# Substitutions in a nanobody modeled against a nucleotidyltransferase domain

The target was a polymerase beta nucleotidyltransferase domain-containing protein from Campylobacterales.

Target sequence: MPILSQRQILEYLSEIKPQLKKDGINGIGLFGSYADGYADENSDIDIVVLADKEKFLYRLHAFKALDYLDQLKNKISKHFNKPVDICDFYSKQEIEKSKIVKGAIYV

Starting nanobody, numbered sequentially: QLQLVESGGGLVQAGGSMRLSCAASGFIDILASGWHRQAPGKQRELVAKILDDRTSYDDSVKGRFTISRDNTKNTVYLQMNSLKVEDTAVYYCAAAVQIFGRTGVYWGQGTQVTVSS

Modelled complex:
Amino acid sequence: MPILSQRQILEYLSEIKPQLKKDGINGIGLFGSYADGYADENSDIDIVVLADKEKFLYRLHAFKALDYLDQLKNKISKHFNKPVDICDFYSKQEIEKSKIVKGAIYV
Amino acid sequence: QLQLVESGGGLVQAGGSMRLSCAASGFIDILASGWHRQAPGKQRELVAKILDDRTSYDDSVKGRFTISRDNTKNTVYLQMNSLKVEDTAVYYCAAAVQIFGRTGVYWGQGTQVTVSS
């Protein structure tokens, strides 16, 4: 089996994005080794989300919104049969200040 | 260590008032705080939440309960007025906290509120 590619991941993220936007996630991107081109067979898939603070945390019963992110992590992980990590941010300013998700590719 | 500690519960007569406190220690980026309650045999339910300066309440407590925050003490309060027997439950403080790009929910141990007729 060929190694999982950045393109395959980005295509899937683009496919699920419309539903995520309805649920209050305004952006989704790939970072880490798959985004940087250094992924190998043992690499985790590193995902960053930009959520609307009002829609996602406040109006979607904030404490249950985190179960949503865990379910999203598991959905992507099951689709690719790989471990997935999700970083979540609530403003573009937070993302721009973060060194963790620098170089992320958004779909 | 990140820790939430509730206090202020106890026994109160119907129509009375009580204030719960939730002291937070070690938290850096609290996104939202809230109070939940769980009556015997029922599921835990959200009672009140605060995000920045915006508040929200379950319909069953609107007009009777007020959530507030004192940032100088890192403490969240729930003022409960006009208490009813139906308000009897264990009350839990909760906080949504972001640590290094990851948000998690932290819970206190709970405090019992008993409203007698």

All structures and changes in binding were computed, and none was checked by experiment.

## Trial 1

Leu51Asp put a negative charge in the binder's CDR2. The starting design, which served as the reference, had no reliable pose, so its contacts were unknown. In short, the prediction was weaker binding. The variant also lacked a dependable pose, leaving the decline unexplained.

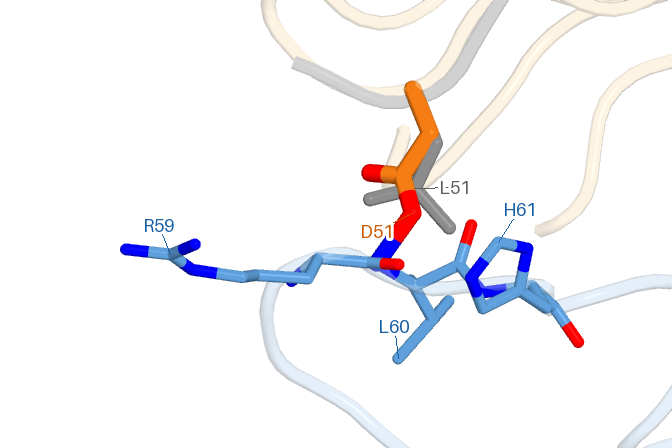
Leu51Asp near target Arg59, Leu60 and His61, with the old binder overlaid on the new pose (old side chain gray, new orange, target blue). These views use one predicted model apiece and draw its polar contacts as dashes; some don't hold up in repeat predictions, and the text doesn't count them.

## Trial 2

Ala32Tyr + Ala95Met + Gln98Tyr + Thr103Lys enlarged CDR1 and CDR3 residues whose partners were unknown. When the set was modeled, the complex was destabilized. No trustworthy pose emerged to show why.

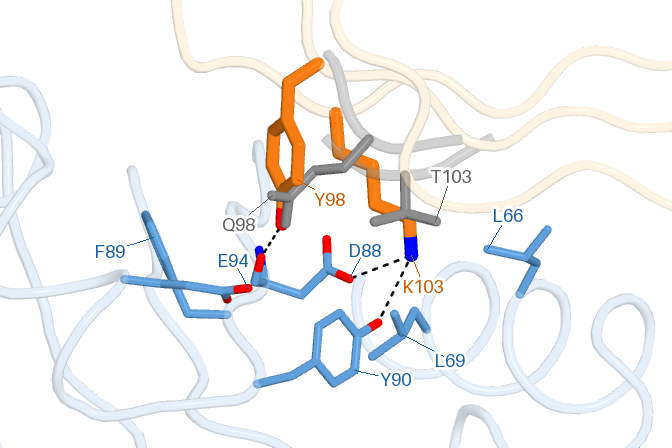
Thr103Lys and Gln98Tyr near target Leu66, Asp88 and Tyr90.

## Trial 3

Asp52Gln + Arg102Asn + Thr103Tyr + Gly104Met removed two charges and added bulk to CDR3, again without known contacts. In the calculations, the variant bound less favorably than the reference. Its placement remained uncertain.

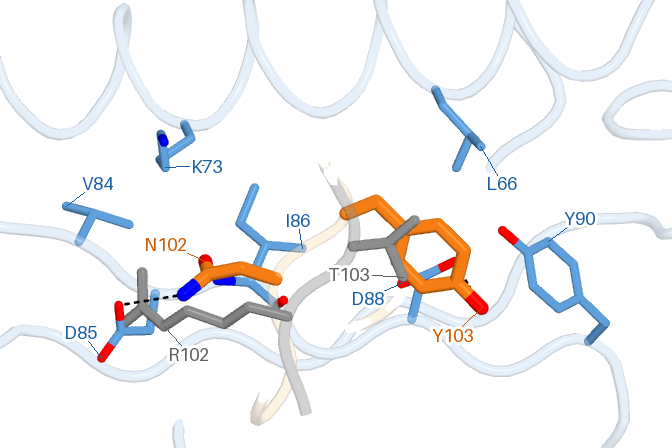
Thr103Tyr and Arg102Asn near target Leu66, Asp85 and Asp88, with the old binder overlaid on the new pose.

## Trial 4

Asp52Arg + Ser56Thr + Gly101Ala + Arg102Tyr reversed a CDR2 charge and reshaped CDR3. The variant behaved as a poorer binder in the prediction. Neither design was placed well enough to suggest a cause.

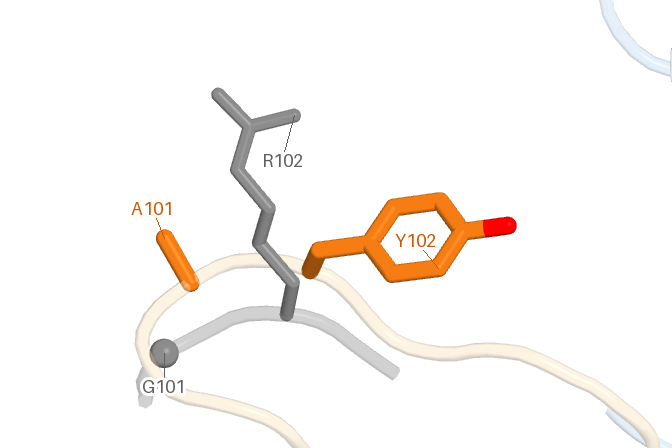
Gly101Ala and Arg102Tyr, with the old binder overlaid on the new pose and no target residue close enough to draw.

## Trial 5

Thr103Ser removed a methyl group from a CDR3 residue of unknown contacts while keeping its hydroxyl. Predicted affinity improved, and the variant became the reference. A well-defined pose appeared, in which Ser103 rested against target Leu66 and hydrogen-bonded to target Asp88 through both backbone and side chain. The smaller residue probably fitted more easily between that helix and strand.

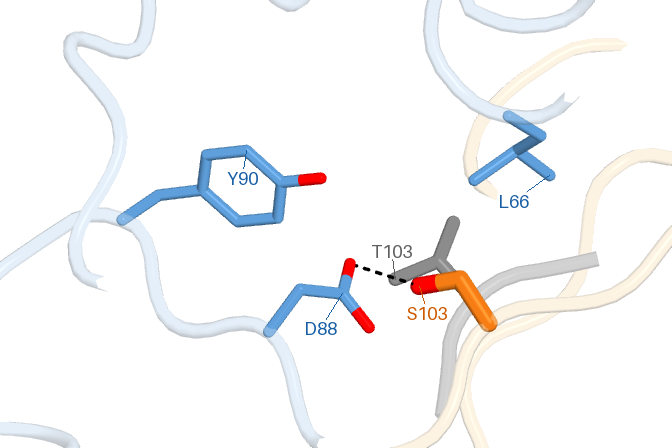
Thr103Ser near target Leu66, Asp88 and Tyr90.

## Trial 6

Gly34Phe + Val105Tyr added two aromatic rings. Gly34 in CDR1 had grazed target Phe63, while Val105 in CDR3 lay against target Phe63 and Leu66. With both built in, the binder was predicted to be a far looser partner. The pose became unreliable, perhaps through crowding, although neither ring could be blamed individually.

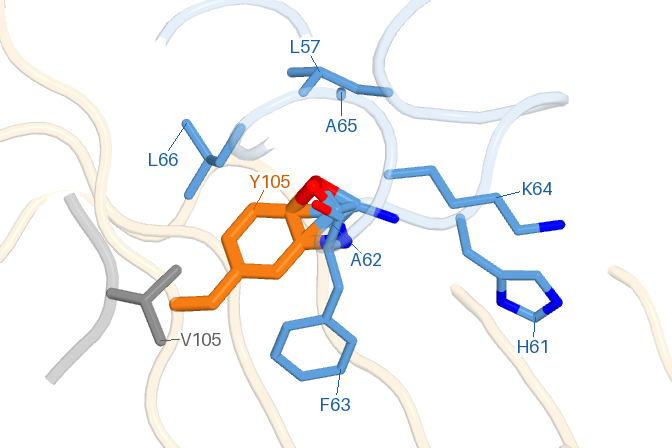
Val105Tyr near target Phe63 and Leu66.

## Trial 7

Ala32Leu + Ala96Ile + Phe100Arg + Val105Thr altered CDR1 and CDR3. Ala32 had brushed target Ala62 and Phe63, and Phe100 had brushed target Cys87 and Ile100. Ala96 and Val105 had leaned on target Phe63, the latter also on Leu66. The prediction, in brief, was much better binding, and this became the reference.

Leu32 now packed against target Ala62 and Phe63, Ile96 stayed on Phe63, and Arg100 and Thr105 made only marginal contact. Binder Leu31, Leu46 and Lys49 gained packing with target Leu57, Phe63 and Tyr58, respectively, though some contacts elsewhere were lost. Fuller nonpolar coverage of the Phe63 loop plausibly helped, but no substitution was isolated.

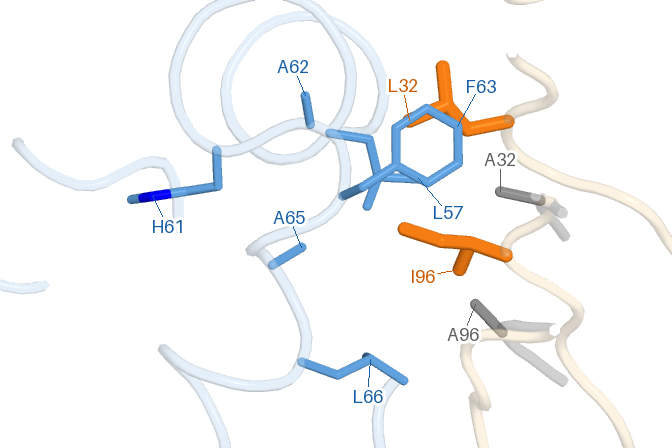
Ala96Ile and Ala32Leu near target Ala62, Phe63 and Leu66.

## Trial 8

Leu32Trp enlarged the CDR1 residue lying against target Ala62 and Phe63. The modeled complex was strongly destabilized. Trp32 kept both contacts, but binder Leu46 and Ile96 lost their packing with Phe63. The indole probably disturbed the fit of its neighbors around that ring.

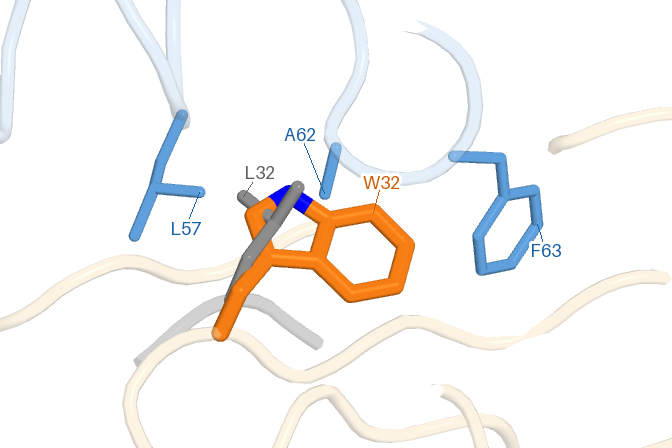
Leu32Trp near target Leu57, Ala62 and Phe63.

## Trial 9

Leu32Val shortened the same side chain beside target Ala62 and Phe63. In the model, the variant bound less favorably than the reference. Val32 met target Leu57 and Phe63 but no longer packed against Ala62, suggesting that leucine's reach better matched the loop.

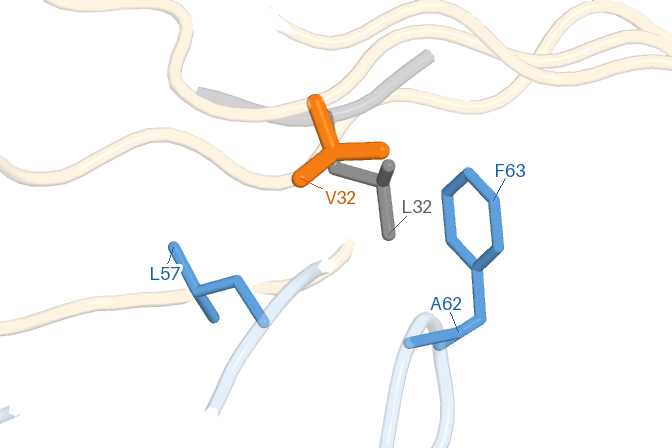
Leu32Val near target Leu57, Ala62 and Phe63.

## Trial 10

Leu31Phe + Ser56Met enlarged two residues. Leu31 in CDR1 had nestled against target Leu57 and Tyr90, and Ser56 in CDR2 had skimmed target Tyr58. Computationally, the variant behaved as a severely compromised binder. It had no credible pose, so contacts could not explain the loss.

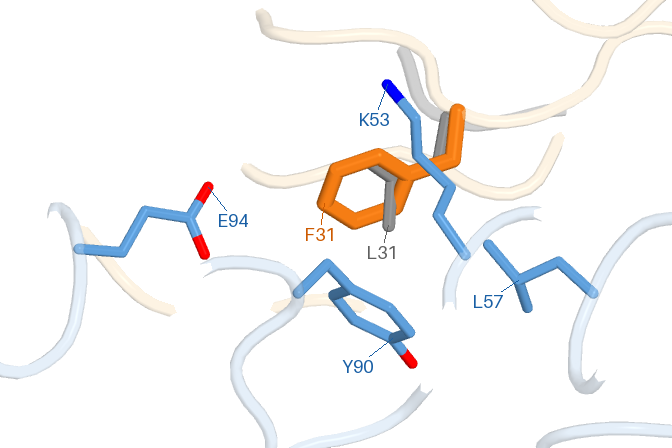
Leu31Phe near target Leu57 and Tyr90, with the variant overlaid on the earlier pose.

## Trial 11

Ser103Asp placed a carboxylate where serine had touched target Leu66 and hydrogen-bonded to Asp88. Computed affinity fell far below that of the reference. The defined pose disappeared, probably because aspartate lacked the hydroxyl donor and repelled target Asp88.

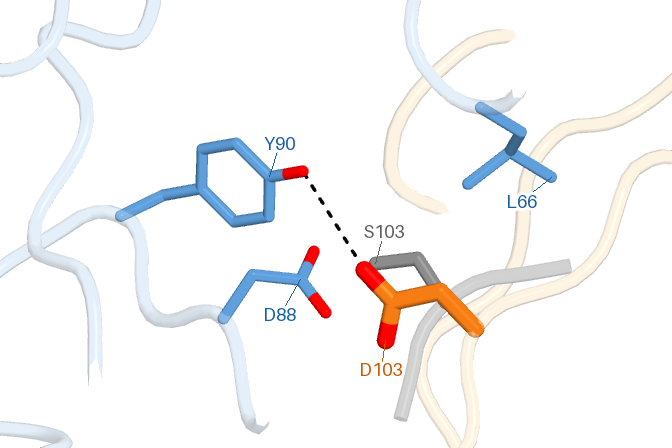
Ser103Asp near target Leu66, Asp88 and Tyr90.

## Trial 12

Leu32Tyr introduced a phenol where leucine met target Ala62 and Phe63. The target was predicted to find this a much looser partner. Tyr32 retained only the packing with Ala62, and binder Leu46 also lost target Phe63. Like tryptophan, tyrosine seemed too bulky here.

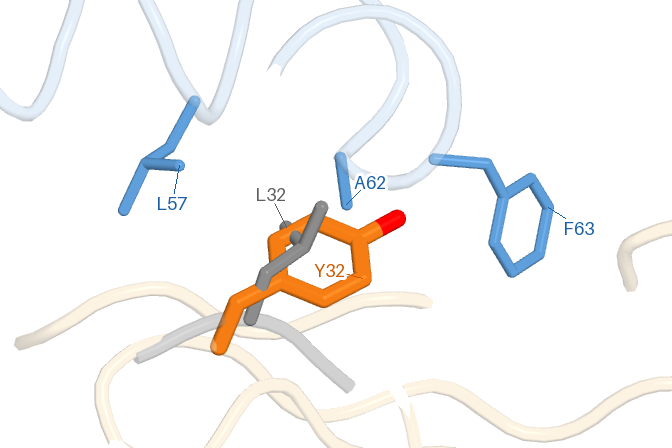
Leu32Tyr near target Leu57, Ala62 and Phe63.

## Trial 13

Leu32Trp + Ser103Ile + Gly104Val + Thr105Met added nonpolar bulk. Leu32 had contacted target Ala62 and Phe63, Ser103 had bonded to target Asp88, and Gly104 and Thr105 had grazed target Leu66. Put briefly, much worse binding was predicted. No reliable pose remained. Trp32 had already been unfavorable alone, and losing the serine hydroxyl may have added to the cost.

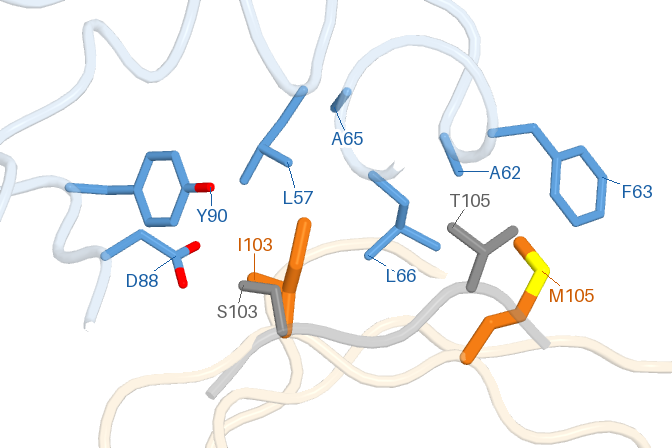
Ser103Ile and Thr105Met near target Phe63, Leu66 and Asp88.

## Trial 14

Lys49Arg + Ala95Tyr + Ser103Asn + Thr105Ala spanned CDR2 and CDR3. Lys49 had hydrogen-bonded to the backbone of target Tyr58, and Ser103 to target Asp88, while Ala95 and Thr105 lightly touched target Phe63. On modeling, the complex was greatly destabilized. Its geometry became uncertain. Disrupted hydrogen bonds were one possible cause.

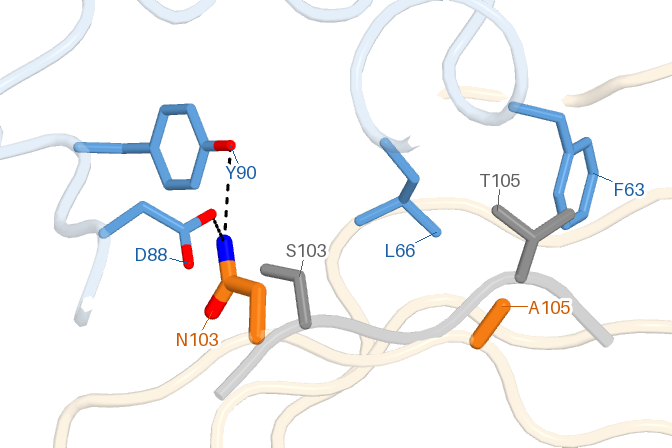
Ser103Asn and Thr105Ala near target Phe63, Leu66 and Asp88.

## Trial 15

Ala94Phe + Ala95Ile enlarged the start of CDR3, where Ala94 sat against target Phe63 and Ala95 just reached it. The variant was computed to bind far less favorably than the reference. Phe94 only grazed target Ala62, and Ile95 made no lasting contact. Binder Trp107 gained packing with target Phe63, but Leu32, Leu46 and Ile96 all lost it. The alanines had probably left room for the ring.

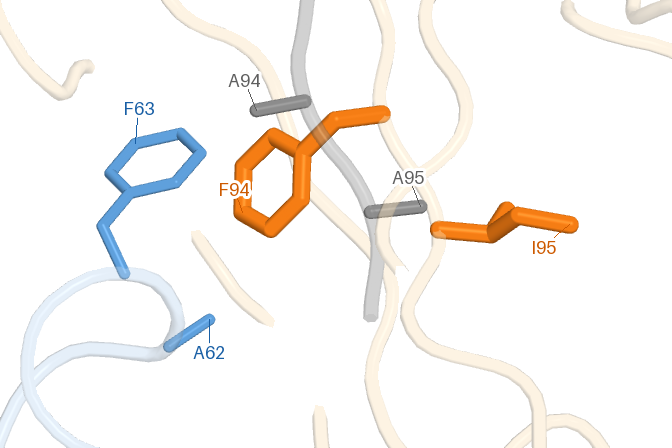
Ala94Phe and Ala95Ile near target Ala62 and Phe63.

## Trial 16

Arg54Leu + Ser56Asp changed CDR2. Arg54 had formed a salt bridge with target Glu54 and lain against Tyr58, which binder Ser56 scarcely reached. In the prediction, the variant behaved as an improved binder and became the reference. Leu54 packed against target Glu54 and Tyr58, Asp56 against Tyr58, and binder Leu51 against target Leu57. Closer packing along this helix apparently outweighed the lost salt bridge.

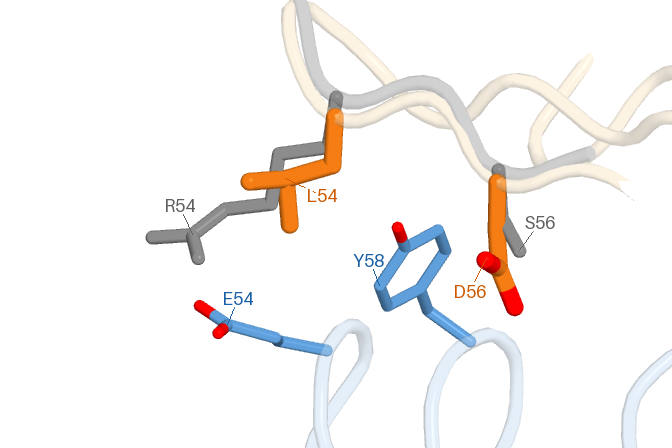
Arg54Leu and Ser56Asp near target Glu54 and Tyr58.

## Trial 17

Leu54Arg + Gln98Arg added two positive charges. Leu54 had covered target Glu54 and Tyr58, while Gln98 in CDR3 touched target Tyr90 and hydrogen-bonded to the Asp88 backbone. Predicted affinity declined sharply. Arg54 and Arg98 formed salt bridges with target Glu54 and Glu94, respectively, but the former approached target Arg59 and the latter lost the Tyr90 packing. Repulsion and poorer packing may have outweighed the ion pairs.

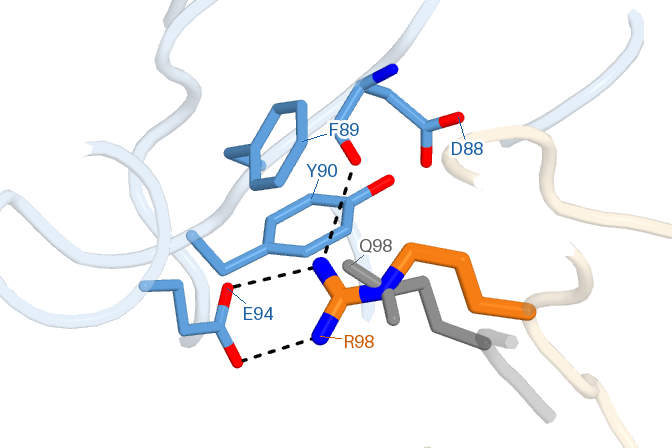
Gln98Arg near target Asp88, Tyr90 and Glu94.

## Trial 18

Gly104Arg + Thr105Tyr enlarged two CDR3 residues. Both had skimmed target Leu66, and Thr105 also target Phe63. So modified, the binder was predicted to be a tighter partner, and it became the reference. Tyr105 packed along target Phe63, Leu66 and Asp67, hydrogen-bonding to their backbones and to the Asp67 side chain, while binder Ile96 gained Leu66. Arg104 remained peripheral. The contacts pointed to tyrosine, although its effect was not isolated.

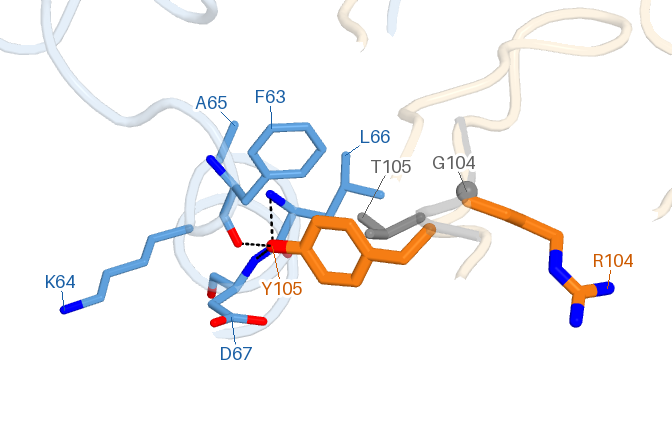
Thr105Tyr and Gly104Arg near target Phe63, Leu66 and Asp67.

## Trial 19

Leu54Ile + Ile96Asn + Ser103Asp + Tyr105Pro replaced residues whose target partners included Tyr58, Phe63, Asp88 and Asp67, respectively. In short, far weaker binding was predicted, and the reference was kept. The variant could not be placed reliably. Asp103 had been unfavorable alone, and losing the isoleucine and tyrosine packing may have compounded the effect.

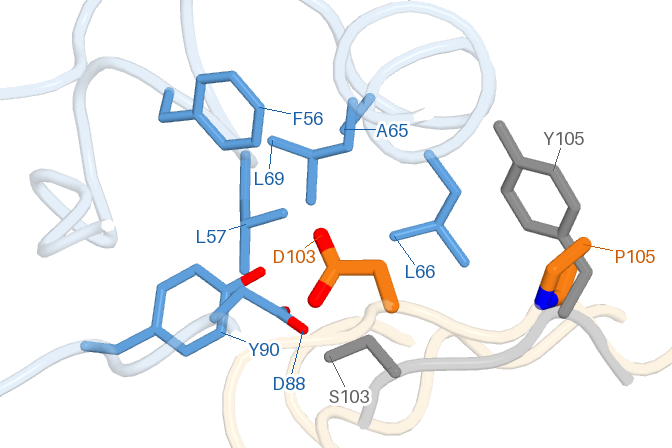
Tyr105Pro and Ser103Asp near target Leu66 and Asp88, with the variant overlaid on the earlier pose.

## The final design and what the predictions favored

The best design came from trial 18 and was predicted to bind far better than the start. It carried Ala32Leu + Arg54Leu + Ser56Asp + Ala96Ile + Phe100Arg + Thr103Ser + Gly104Arg + Val105Tyr.

Final sequence: QLQLVESGGGLVQAGGSMRLSCAASGFIDILLSGWHRQAPGKQRELVAKILDDLTDYDDSVKGRFTISRDNTKNTVYLQMNSLKVEDTAVYYCAAIVQIRGRSRYYWGQGTQVTVSS

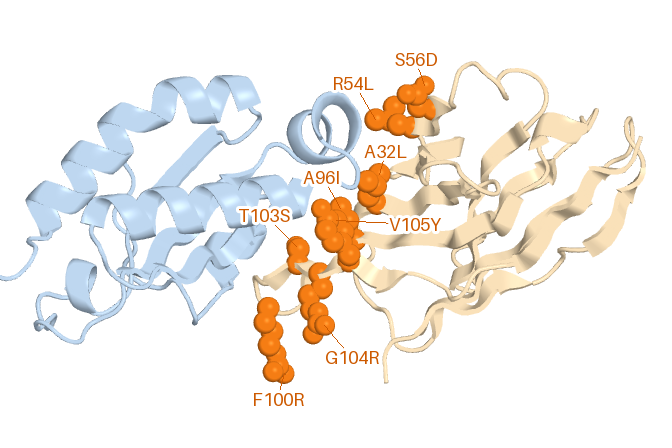
The final complex, with the target pale blue, the binder pale orange and side chains that differ from the start as orange spheres.

The predictions favored a fitted, largely nonpolar pocket around target Phe63, formed by binder Leu32, Ala94, Ile96 and Tyr105 with framework His36 and Leu46. Leucine suited position 32 better than valine or aromatic rings. Tyr105 added packing and hydrogen bonds, but context mattered: it accompanied a gain with Arg104 and a large loss with Phe34 in an earlier design.

At the target's strand, the models favored a small hydroxyl side chain, Ser103, facing Asp88. Binder Gln98 and Gly101 bonded to that aspartate's backbone, and binder Arg102 paired with target Asp85. Along the target helix bearing Leu57 and Tyr58, they favored packing by binder Leu31, Leu51 and Leu54, supported by Lys49 and Asp56 and by a salt bridge from Asp52 to target Lys53.

The clearest things to avoid were tryptophan or tyrosine at binder position 32, aspartate at 103, combined bulk at 94 and 95, and arginines at both 54 and 98, even though they formed salt bridges.